# Mutating an antibody against UPF0125 protein CUN60_07530

The target, UPF0125 protein CUN60_07530 from Pseudomonadota: MELIEIEVAFATPLLQKIIKLTVPTNTKITEAIQLSGIEKYFPGYELTNMPVGIFGKRQFETENYTLKAGDRIEIYRPLSKTPNQKRLERAKNK

The starting antibody Fv: VH: QVQLVQSGAEVKKPGASVKVSCKAFGYTFTDFNIHWVRQAPGQGLEWVGWIDPFMNLTNYAQKFQGRVTMTRDTSISTAYMELSRLRSDDTAVYYCARSVDEYYSLDIWGQGTMVTVSS VL: DIQMTQSPSSVSASVGDRVTIACRASESVSNYLNWYQQRPGKAPQLLIYAADSLESGVPSRFSGSGSGTDFTLTINSLQPEDFATYYCQQSYSRYETFGGGTKLEIK

Here is the predicted structure of the unmutated complex.
């Protein structure tokens, strides 16, 4: 299987992490989050169950997304509004 | 009132770098992305990239990869765009703008910063 | 990158006229299409987002339509303040792009 380099990113007000890792091209987003080990830095969060985006574009069907070399998986925290959540709320209120 | 205020005009020689600032007022700076868009004299709008000031993540147009760096200082609600190895065709007005939704609609724009690159 | 082609590049019209401006994407952008107005010497201002949604404070004589690759901005009953340059912007892809602009001039 071909290997690709990707990133997994998450942040709280106190800590921001971007983890680079190399995975097979058939790796799912949730598997990549697990393989990155990023959860060890953020106890109390279930990062694989949280909303994600690729370079700011929300991915609703994570199991159907094919990772590409250079992709950055961005995990949105549920305790504060993300740019995507604020955009959705504004659109809904119109 | 919500506004973005940019640093003043710059005159640079080819090969130099320029760093433009964009200070946010009237809203929580880290809640929204800041985009940079430029406009050469008499020309249209060209997207340079964005920064997510909360996650400190960036996304640059392919044309600017390797020459542009976007940063921020959350303590003073300020975003920065630095463009290196300047050429005369980098002469433009550089705008910062806030995006507010998944459509990356740019609802608040700074006043623009003229950057002139000449010998 | 997705190319955005605006037409016409300029148009002359009179106060009270109806004007349409077209924007075509080189590939589908769904409804990830925004419209901006730029008056001379000023920063752009958001008019329409999500192809057809009117930004707060924008007069109802402005409307947007379209989906996929073909989009239209319509201005009904032109007013003197509408003489400006109009840009479309796609935000579907990782790399955002603007159309080349349409300059609306008074006849």
């Amino acid at each position: 299987m071909e290997l690709i380099e990707i990133e997994v990113a998450f942040a709280t007000p106190l800590l921001q992490k971007i983890i680079k890792l190399t995975v097979p091209t058939n790796t799912k987003i949730t598997e990549a989050i697990q393989l990155s080990g990023i959860e060890k830095y953020f106890p109390g969060y279930e990062l694989t169950n949280m909303p994600v985006g690729i370079f700011g574009k929300r991915q609703f069907e994570t199991e159907n997304y094919t990772l590409k070399a250079g992709d950055r998986i961005e995990i949105y925290r549920p305790l504060s509004k993300t740019p995507n959540q604020k955009r959705l709320e504004r659109a809904k209120n119109k | 009132q919500v506004q973005l205020v940019q640093s003043g005009a710059e005159v640079k020689k080819p090969g130099a770098s320029v760093k433009v600032s964009c200070k946010a007022f009237g809203y929580t700076f880290t809640d929204f992305n800041i985009h940079w868009v430029r406009q050469a004299p008499g020309q249209g709008l060209e997207w340079v990239g964005w920064i997510d000031p909360f996650m400190n993540l960036t996304n640059y147009a392919q044309k600017f990869q390797g020459r542009v760096t976007m940063t921020r200082d959350t303590s003073i609600s300020t975003a920065y765009m630095e463009l290196s190895r300047l050429r005369s065709d980098d002469t433009a007005v550089y705008y910062c703008a806030r995006s507010v939704d998944e459509y990356y609609s740019l609802d608040i724009w700074g006043q623009g910063t003229m950057v002139t690159v000449s010998s | 990158d997705i190319q955005m082609t605006q037409s016409p590049s300029s148009v002359s019209a009179s106060v009270g006229d109806r004007v349409t401006i077209a924007c075509r994407a080189s590939e589908s952008v769904s409804n990830y299409l925004n419209w901006y107005q730029q008056r001379p010497g000023k920063a752009p201002q958001l008019l329409i987002y999500a192809a057809d949604s009117l930004e707060s404070g924008v007069p109802s004589r402005f409307s947007g339509s379209g989906s996929g690759t073909d989009f239209t901005l319509t201005i009904n009953s032109l007013q003197p303040e509408d003489f400006a340059t109009y840009y479309c912007q796609q935000s579907y892809s990782r790399y955002e792009t603007f159309g080349g602009g349409t300059k609306l001039e008074i006849k």

The site includes target strand residues Ala9 to Thr12, Ile18, Arg72 and Glu74, a loop from Phe55 to Arg58, and a helix bearing Lys86, Arg87 and Arg90. Numbering runs sequentially along each chain, not by an antibody scheme. Every structure and effect on binding here is a computational prediction, not a measurement.

## Heavy-chain methionine 55 to leucine

Does this mutation affect how the antibody binds? It seems to: predicted binding weakens sharply from the start.

Heavy-chain Met55 lies against target Ala9, Phe10 and Ala11, and with leucine the complex cannot be placed reliably. Both side chains are hydrophobic, so the strand may need methionine's flexible, unbranched shape.

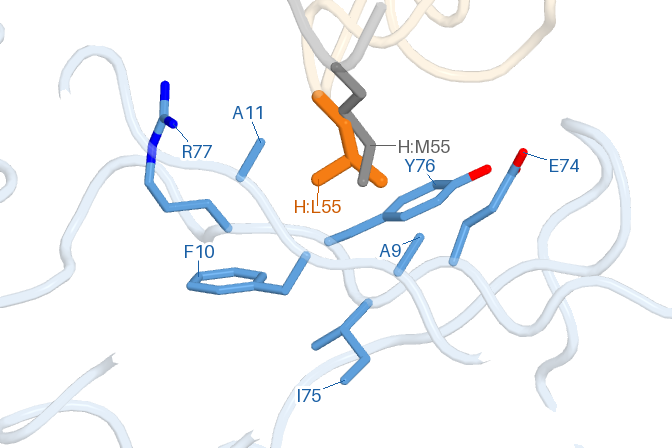
Heavy-chain methionine 55 (gray) to leucine (orange), with target residues in blue, including Ala9, Phe10 and Ala11. In every panel, a dashed line is a polar contact in that particular model; some don't hold up in repeat predictions, and the text doesn't count them.

## Heavy-chain glutamate 102 to aspartate and serine 105 to glutamate; light-chain serine 53 to asparagine

Would one expect this mutant to bind less well than the running best? No, better binding is expected, and it becomes the running best.

Heavy-chain positions 102 and 105 previously contribute little contact. Now Asp102 meets target Pro83 and forms a salt bridge with Arg87, while Glu105 bridges Arg87 and Arg90. Heavy-chain Asp101 also gains a bridge to target Lys86. Light-chain position 53 has no lasting contact either way. Charge pairing with the basic helix probably helps, though no mutation is tested alone.

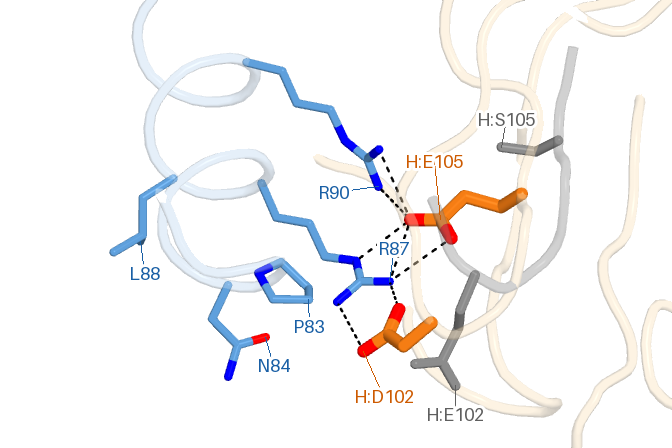
Heavy-chain glutamate 102 to aspartate and serine 105 to glutamate, near target Pro83, Arg87 and Arg90.

## Heavy-chain valine 100 to aspartate, aspartate 101 to alanine and aspartate 102 to glutamate

Suppose someone swaps in these three. Is that an upgrade? No, a large predicted downgrade.

In the running best, these residues touch target Pro83 and pair with Lys86 and Arg87. The mutant has no dependable pose. Placing a charge against nonpolar Pro83 or removing the partner of Lys86 could each be costly.

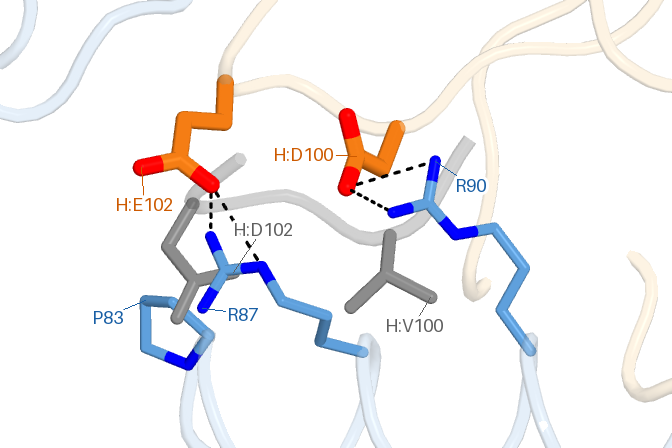
Heavy-chain valine 100 to aspartate and aspartate 102 to glutamate, near target Pro83, Arg87 and Arg90.

## Heavy-chain threonine 58 to proline, aspartate 102 to glutamate and glutamate 105 to serine

Assume these are introduced. Is binding predicted to drop? Yes, steeply.

Serine cannot keep heavy-chain Glu105's salt bridges to target Arg87 and Arg90. Proline may also distort the backbone where heavy-chain Thr58 hydrogen-bonds to target Arg72. The mutant's placement is uncertain, and these effects cannot be separated.

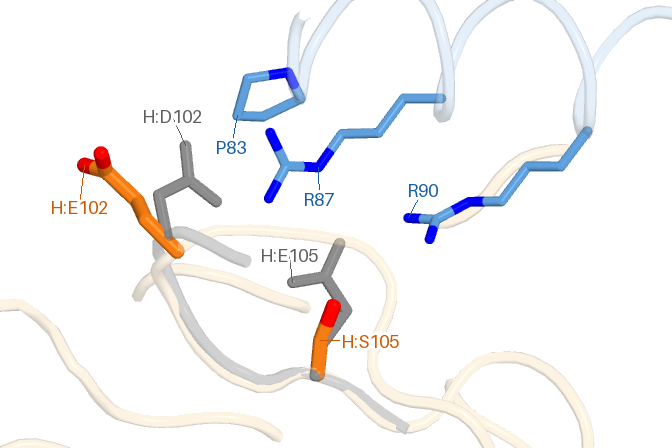
Heavy-chain aspartate 102 to glutamate and glutamate 105 to serine, overlaid on the earlier pose near target Pro83, Arg87 and Arg90.

## Heavy-chain aspartate 31 to threonine and tryptophan 50 to methionine; light-chain serine 56 to aspartate

Do these mutations affect binding? Apparently so: predicted binding is much weaker.

Beforehand, heavy-chain Asp31 has a backbone hydrogen bond with target Lys86, heavy-chain Trp50 rests on target Phe55, and light-chain Ser56 meets target Ala91 and Lys94. No trustworthy pose emerges afterward. Losing the aromatic pairing is one plausible cause.

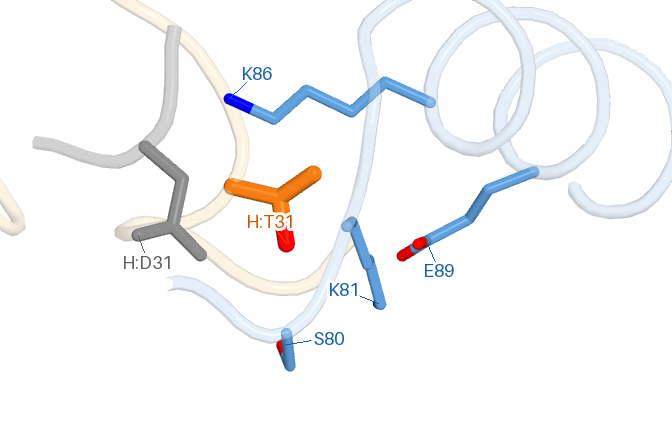
Heavy-chain aspartate 31 to threonine, near target Ser80, Lys81, Lys86 and Glu89.

## Heavy-chain methionine 55 to leucine and tyrosine 104 to leucine; light-chain tyrosine 49 to tryptophan

Would this mutant be expected to bind less well than the running best? Yes, its predicted binding is far weaker.

Leucine lacks the hydroxyl with which heavy-chain Tyr104 bonds to the backbone of target Gly56, and tryptophan adds bulk where light-chain Tyr49 meets target Arg87. The new contacts are uncertain. Heavy-chain Leu55 already fares badly alone and may be explanation enough.

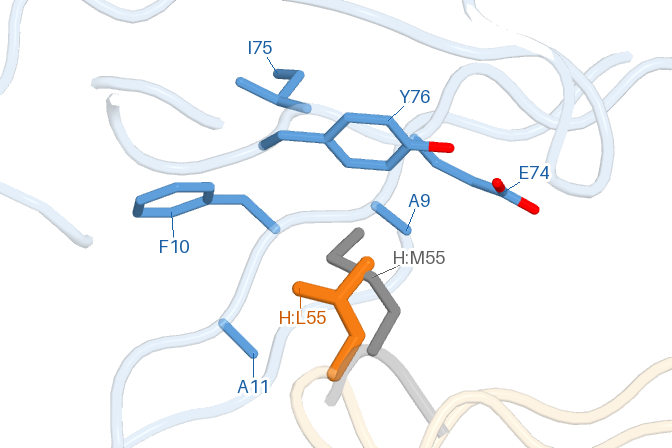
Heavy-chain methionine 55 to leucine, near target Ala9, Phe10, Ala11 and Tyr76.

## Heavy-chain phenylalanine 32 to tyrosine, asparagine 33 to arginine and aspartate 102 to glutamate

Suppose all three go in. Is that an upgrade? Yes, a large predicted upgrade, giving a new running best.

Heavy-chain Asn33 has no stable contact, whereas the longer Arg33 reaches target Gly56 and hydrogen-bonds to its backbone, which glycine leaves accessible. The other two positions keep their contacts, while heavy-chain Val2 and Val100 gain contacts with target Asn93 and Lys86, respectively. Arginine is a plausible contributor, but this mutant does not isolate it.

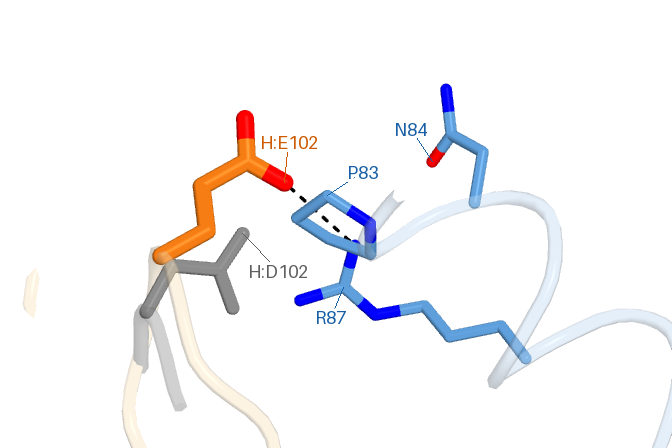
Heavy-chain aspartate 102 to glutamate, near target Pro83, Asn84 and Arg87.

## Light-chain glutamate 55 to proline

Assume proline is introduced here. Is binding predicted to fall? Yes, by a wide margin.

Light-chain Glu55 forms salt bridges with target Arg90 and Lys94. Proline has no charge and restricts the backbone, either of which could explain why the mutant finds no convincing pose.

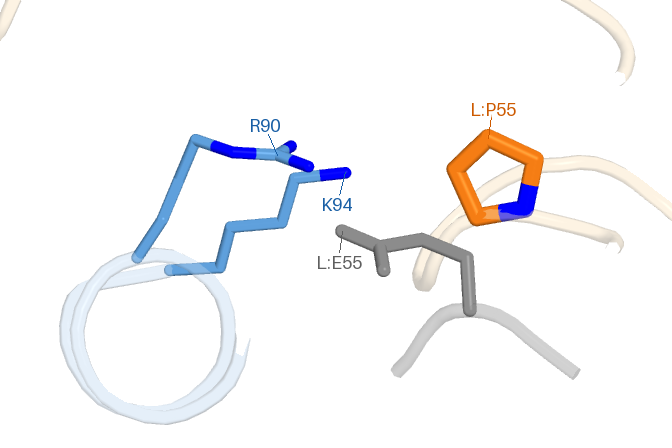
Light-chain glutamate 55 to proline, near target Arg90 and Lys94.

## Heavy-chain aspartate 31 to tyrosine and valine 100 to methionine; light-chain arginine 94 to glutamine

Does this combination change binding? It seems to: modelled binding weakens greatly.

Heavy-chain Tyr31 adds contacts with target Leu79, Ser80 and Lys81, heavy-chain Met100 trades target Pro83 for Arg87, and light-chain Gln94 keeps target Phe55. Heavy-chain Val2 loses target Asn93. These contacts do not clearly explain so large a decline.

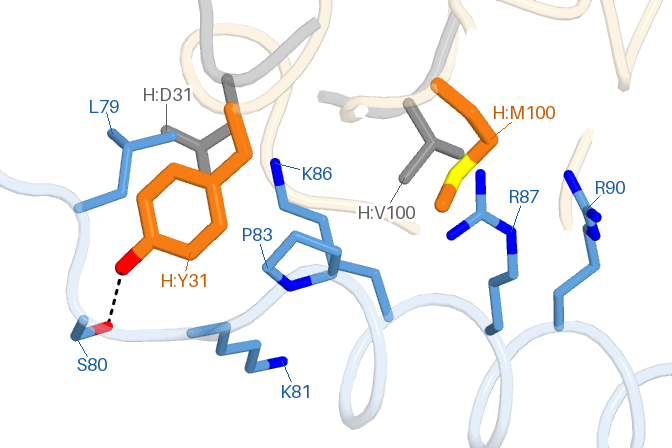
Heavy-chain aspartate 31 to tyrosine and valine 100 to methionine, near target Leu79, Lys81, Pro83, Lys86 and Arg87.

## Heavy-chain methionine 55 to arginine and aspartate 101 to glutamate; light-chain arginine 94 to isoleucine

Would one expect this mutant to trail the running best? Yes, binding is expected to be much weaker.

Heavy-chain Arg55 keeps target Tyr76 and bonds to the backbone of Arg77, but leaves Ala9, Phe10 and Ala11. Heavy-chain Phe54 also loses target Ala11 and Thr12, suggesting that a charge suits this patch poorly. Heavy-chain Glu101 gives up target Pro83 and the Lys86 salt bridge, another possible cost. Light-chain Ile94 still touches target Phe55.

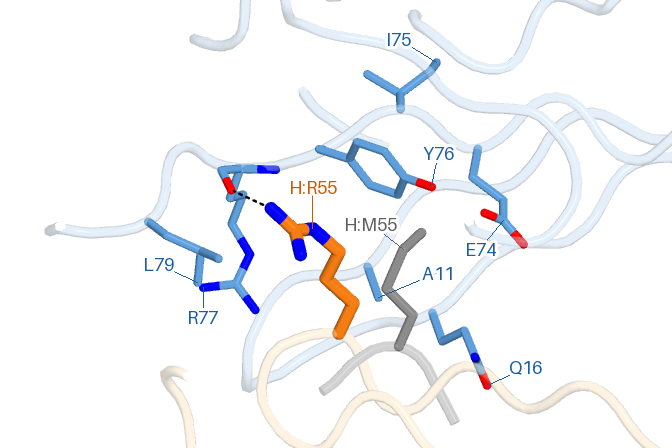
Heavy-chain methionine 55 to arginine, near target Ala11, Tyr76 and Arg77.

## Heavy-chain arginine 33 to tyrosine

Suppose someone swaps in tyrosine. Is that an upgrade? No, a severe predicted downgrade.

Heavy-chain Tyr33 only grazes target Gly56 and loses the backbone hydrogen bond. Heavy-chain Val100 and Glu102 also lose target Pro83, and heavy-chain Asp101 its bridge to target Lys86. Arginine therefore seems both to hold the target loop and to steady contacts with the helix.

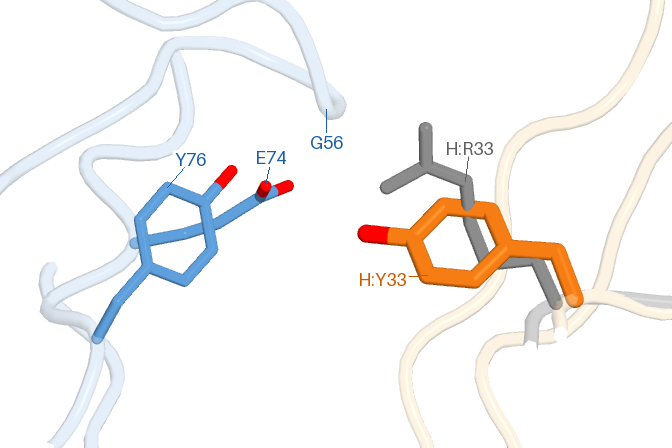
Heavy-chain arginine 33 to tyrosine, near target Gly56, Glu74 and Tyr76.

## Heavy-chain tyrosine 103 to leucine and aspartate 107 to leucine; light-chain serine 93 to lysine

Assume these changes are made. Is binding predicted to drop? Yes, it is.

Heavy-chain Leu107 touches target Arg90 and Lys94 but cannot keep aspartate's salt bridge to Arg90. The other two positions have little contact before or after, so the lost charge pair is the likeliest cause, although nearby packing also shifts.

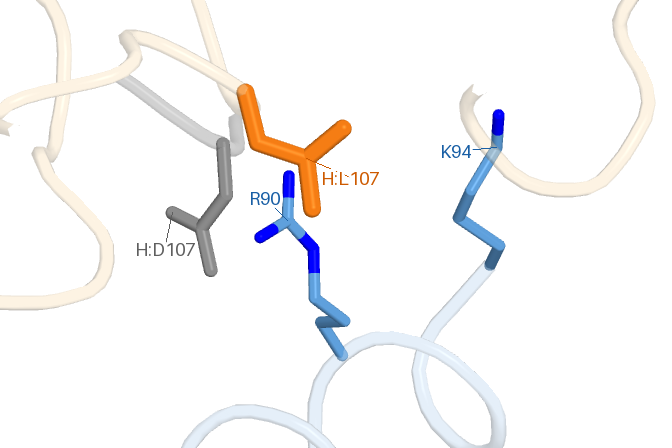
Heavy-chain aspartate 107 to leucine, near target Arg90 and Lys94.

## Heavy-chain leucine 57 to glutamine

Does glutamine here affect binding? It appears to: computed binding falls sharply.

Heavy-chain Leu57 nestles among target Ala9, Ile18, Arg72 and Glu74. The mutant cannot be positioned with confidence, perhaps because a polar amide replaces hydrophobic packing against Ala9 and Ile18.

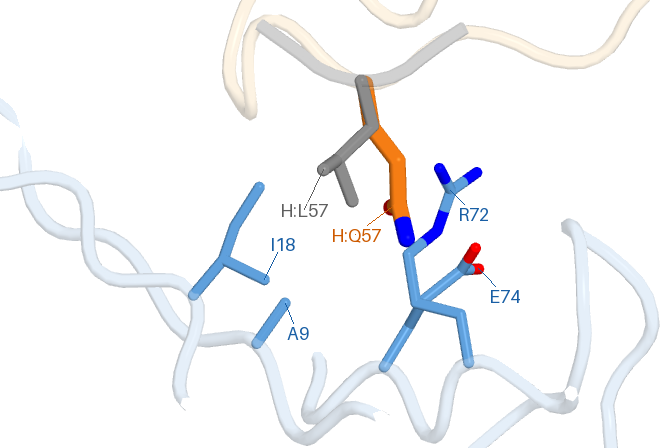
Heavy-chain leucine 57 to glutamine, overlaid on the earlier pose near target Ala9, Ile18, Arg72 and Glu74.

## Heavy-chain aspartate 31 to glutamate, phenylalanine 54 to valine and tyrosine 104 to lysine

Is this mutant expected to bind less well than the running best? Yes, binding is predicted to be weaker.

Heavy-chain Phe54 covers target Ala11, Thr12, Pro13 and Arg77, a surface valine scarcely reaches. At heavy-chain position 104, contacts shift from target Lys57 and Arg58 to Phe55 and Gly56. Heavy-chain Glu31 gains a salt bridge to target Lys81, apparently too little to compensate.

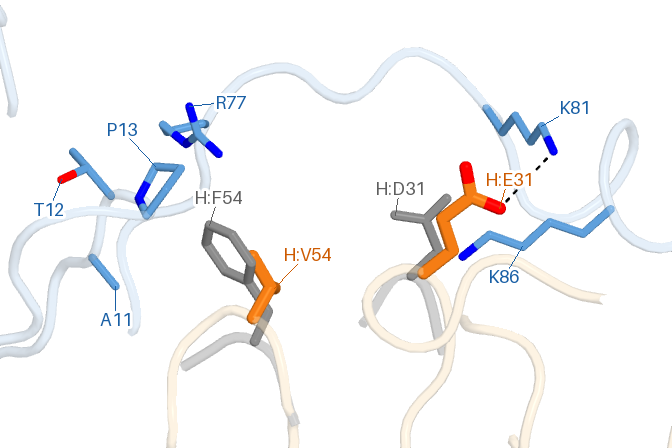
Heavy-chain phenylalanine 54 to valine and aspartate 31 to glutamate, near target Ala11, Pro13, Arg77 and Lys81.

## Light-chain glutamate 96 to aspartate

Suppose aspartate goes in. Is that an upgrade? Yes, a predicted upgrade, and it becomes the running best.

Both acids form a salt bridge with target Lys57. The shorter side chain may hold it with less flexibility, but the contacts alone do not explain the gain.

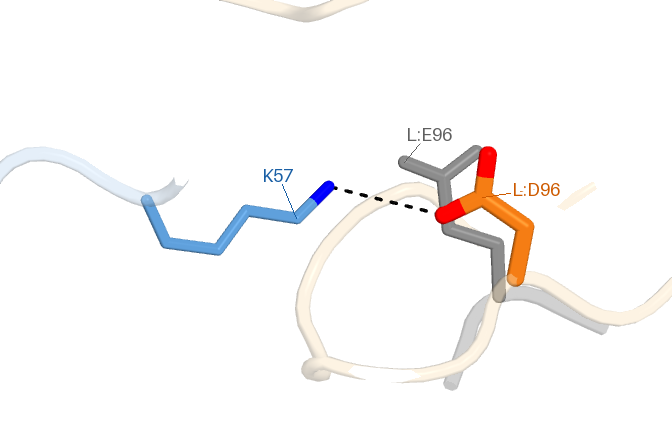
Light-chain glutamate 96 to aspartate, near target Lys57.

## What this target wants from a binder

The best design overall is predicted to bind far better than the start. It carries heavy-chain Tyr32, Arg33 and Glu105 and light-chain Asn53 and Asp96, with heavy-chain position 102 back at glutamate.

Its sequence: VH: QVQLVQSGAEVKKPGASVKVSCKAFGYTFTDYRIHWVRQAPGQGLEWVGWIDPFMNLTNYAQKFQGRVTMTRDTSISTAYMELSRLRSDDTAVYYCARSVDEYYELDIWGQGTMVTVSS VL: DIQMTQSPSSVSASVGDRVTIACRASESVSNYLNWYQQRPGKAPQLLIYAADNLESGVPSRFSGSGSGTDFTLTINSLQPEDFATYYCQQSYSRYDTFGGGTKLEIK

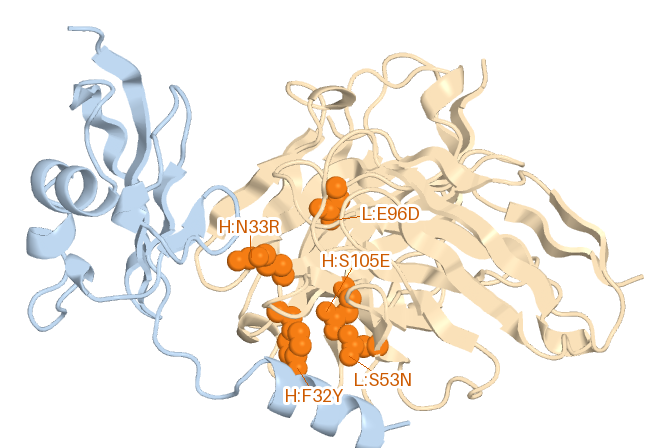
The final complex, with the target pale blue, the antibody pale orange and side chains that differ from the start as orange spheres.

Along the target's basic stretch from Lys86 to Lys94, the predictions favor acids: heavy-chain Asp101, Glu102, Glu105 and Asp107, and light-chain Glu55. Beside them, the small, nonpolar heavy-chain Val100 meets target Pro83.

On the strands, they favor hydrophobic side chains of the appropriate shape: heavy-chain Phe54, Met55 and Leu57. At the target's Phe55 to Arg58 loop, they favor heavy-chain Trp50 for aromatic packing, heavy-chain Arg33 and Tyr104 for hydrogen bonds to the backbone, and light-chain Asp96 opposite target Lys57.

The clearest things to avoid come from single mutations: leucine at heavy-chain 55, glutamine at heavy-chain 57, tyrosine at heavy-chain 33 and proline at light-chain 55. With less certainty, the combined mutants also argue against shrinking the interface aromatics or removing the acids that face the helix.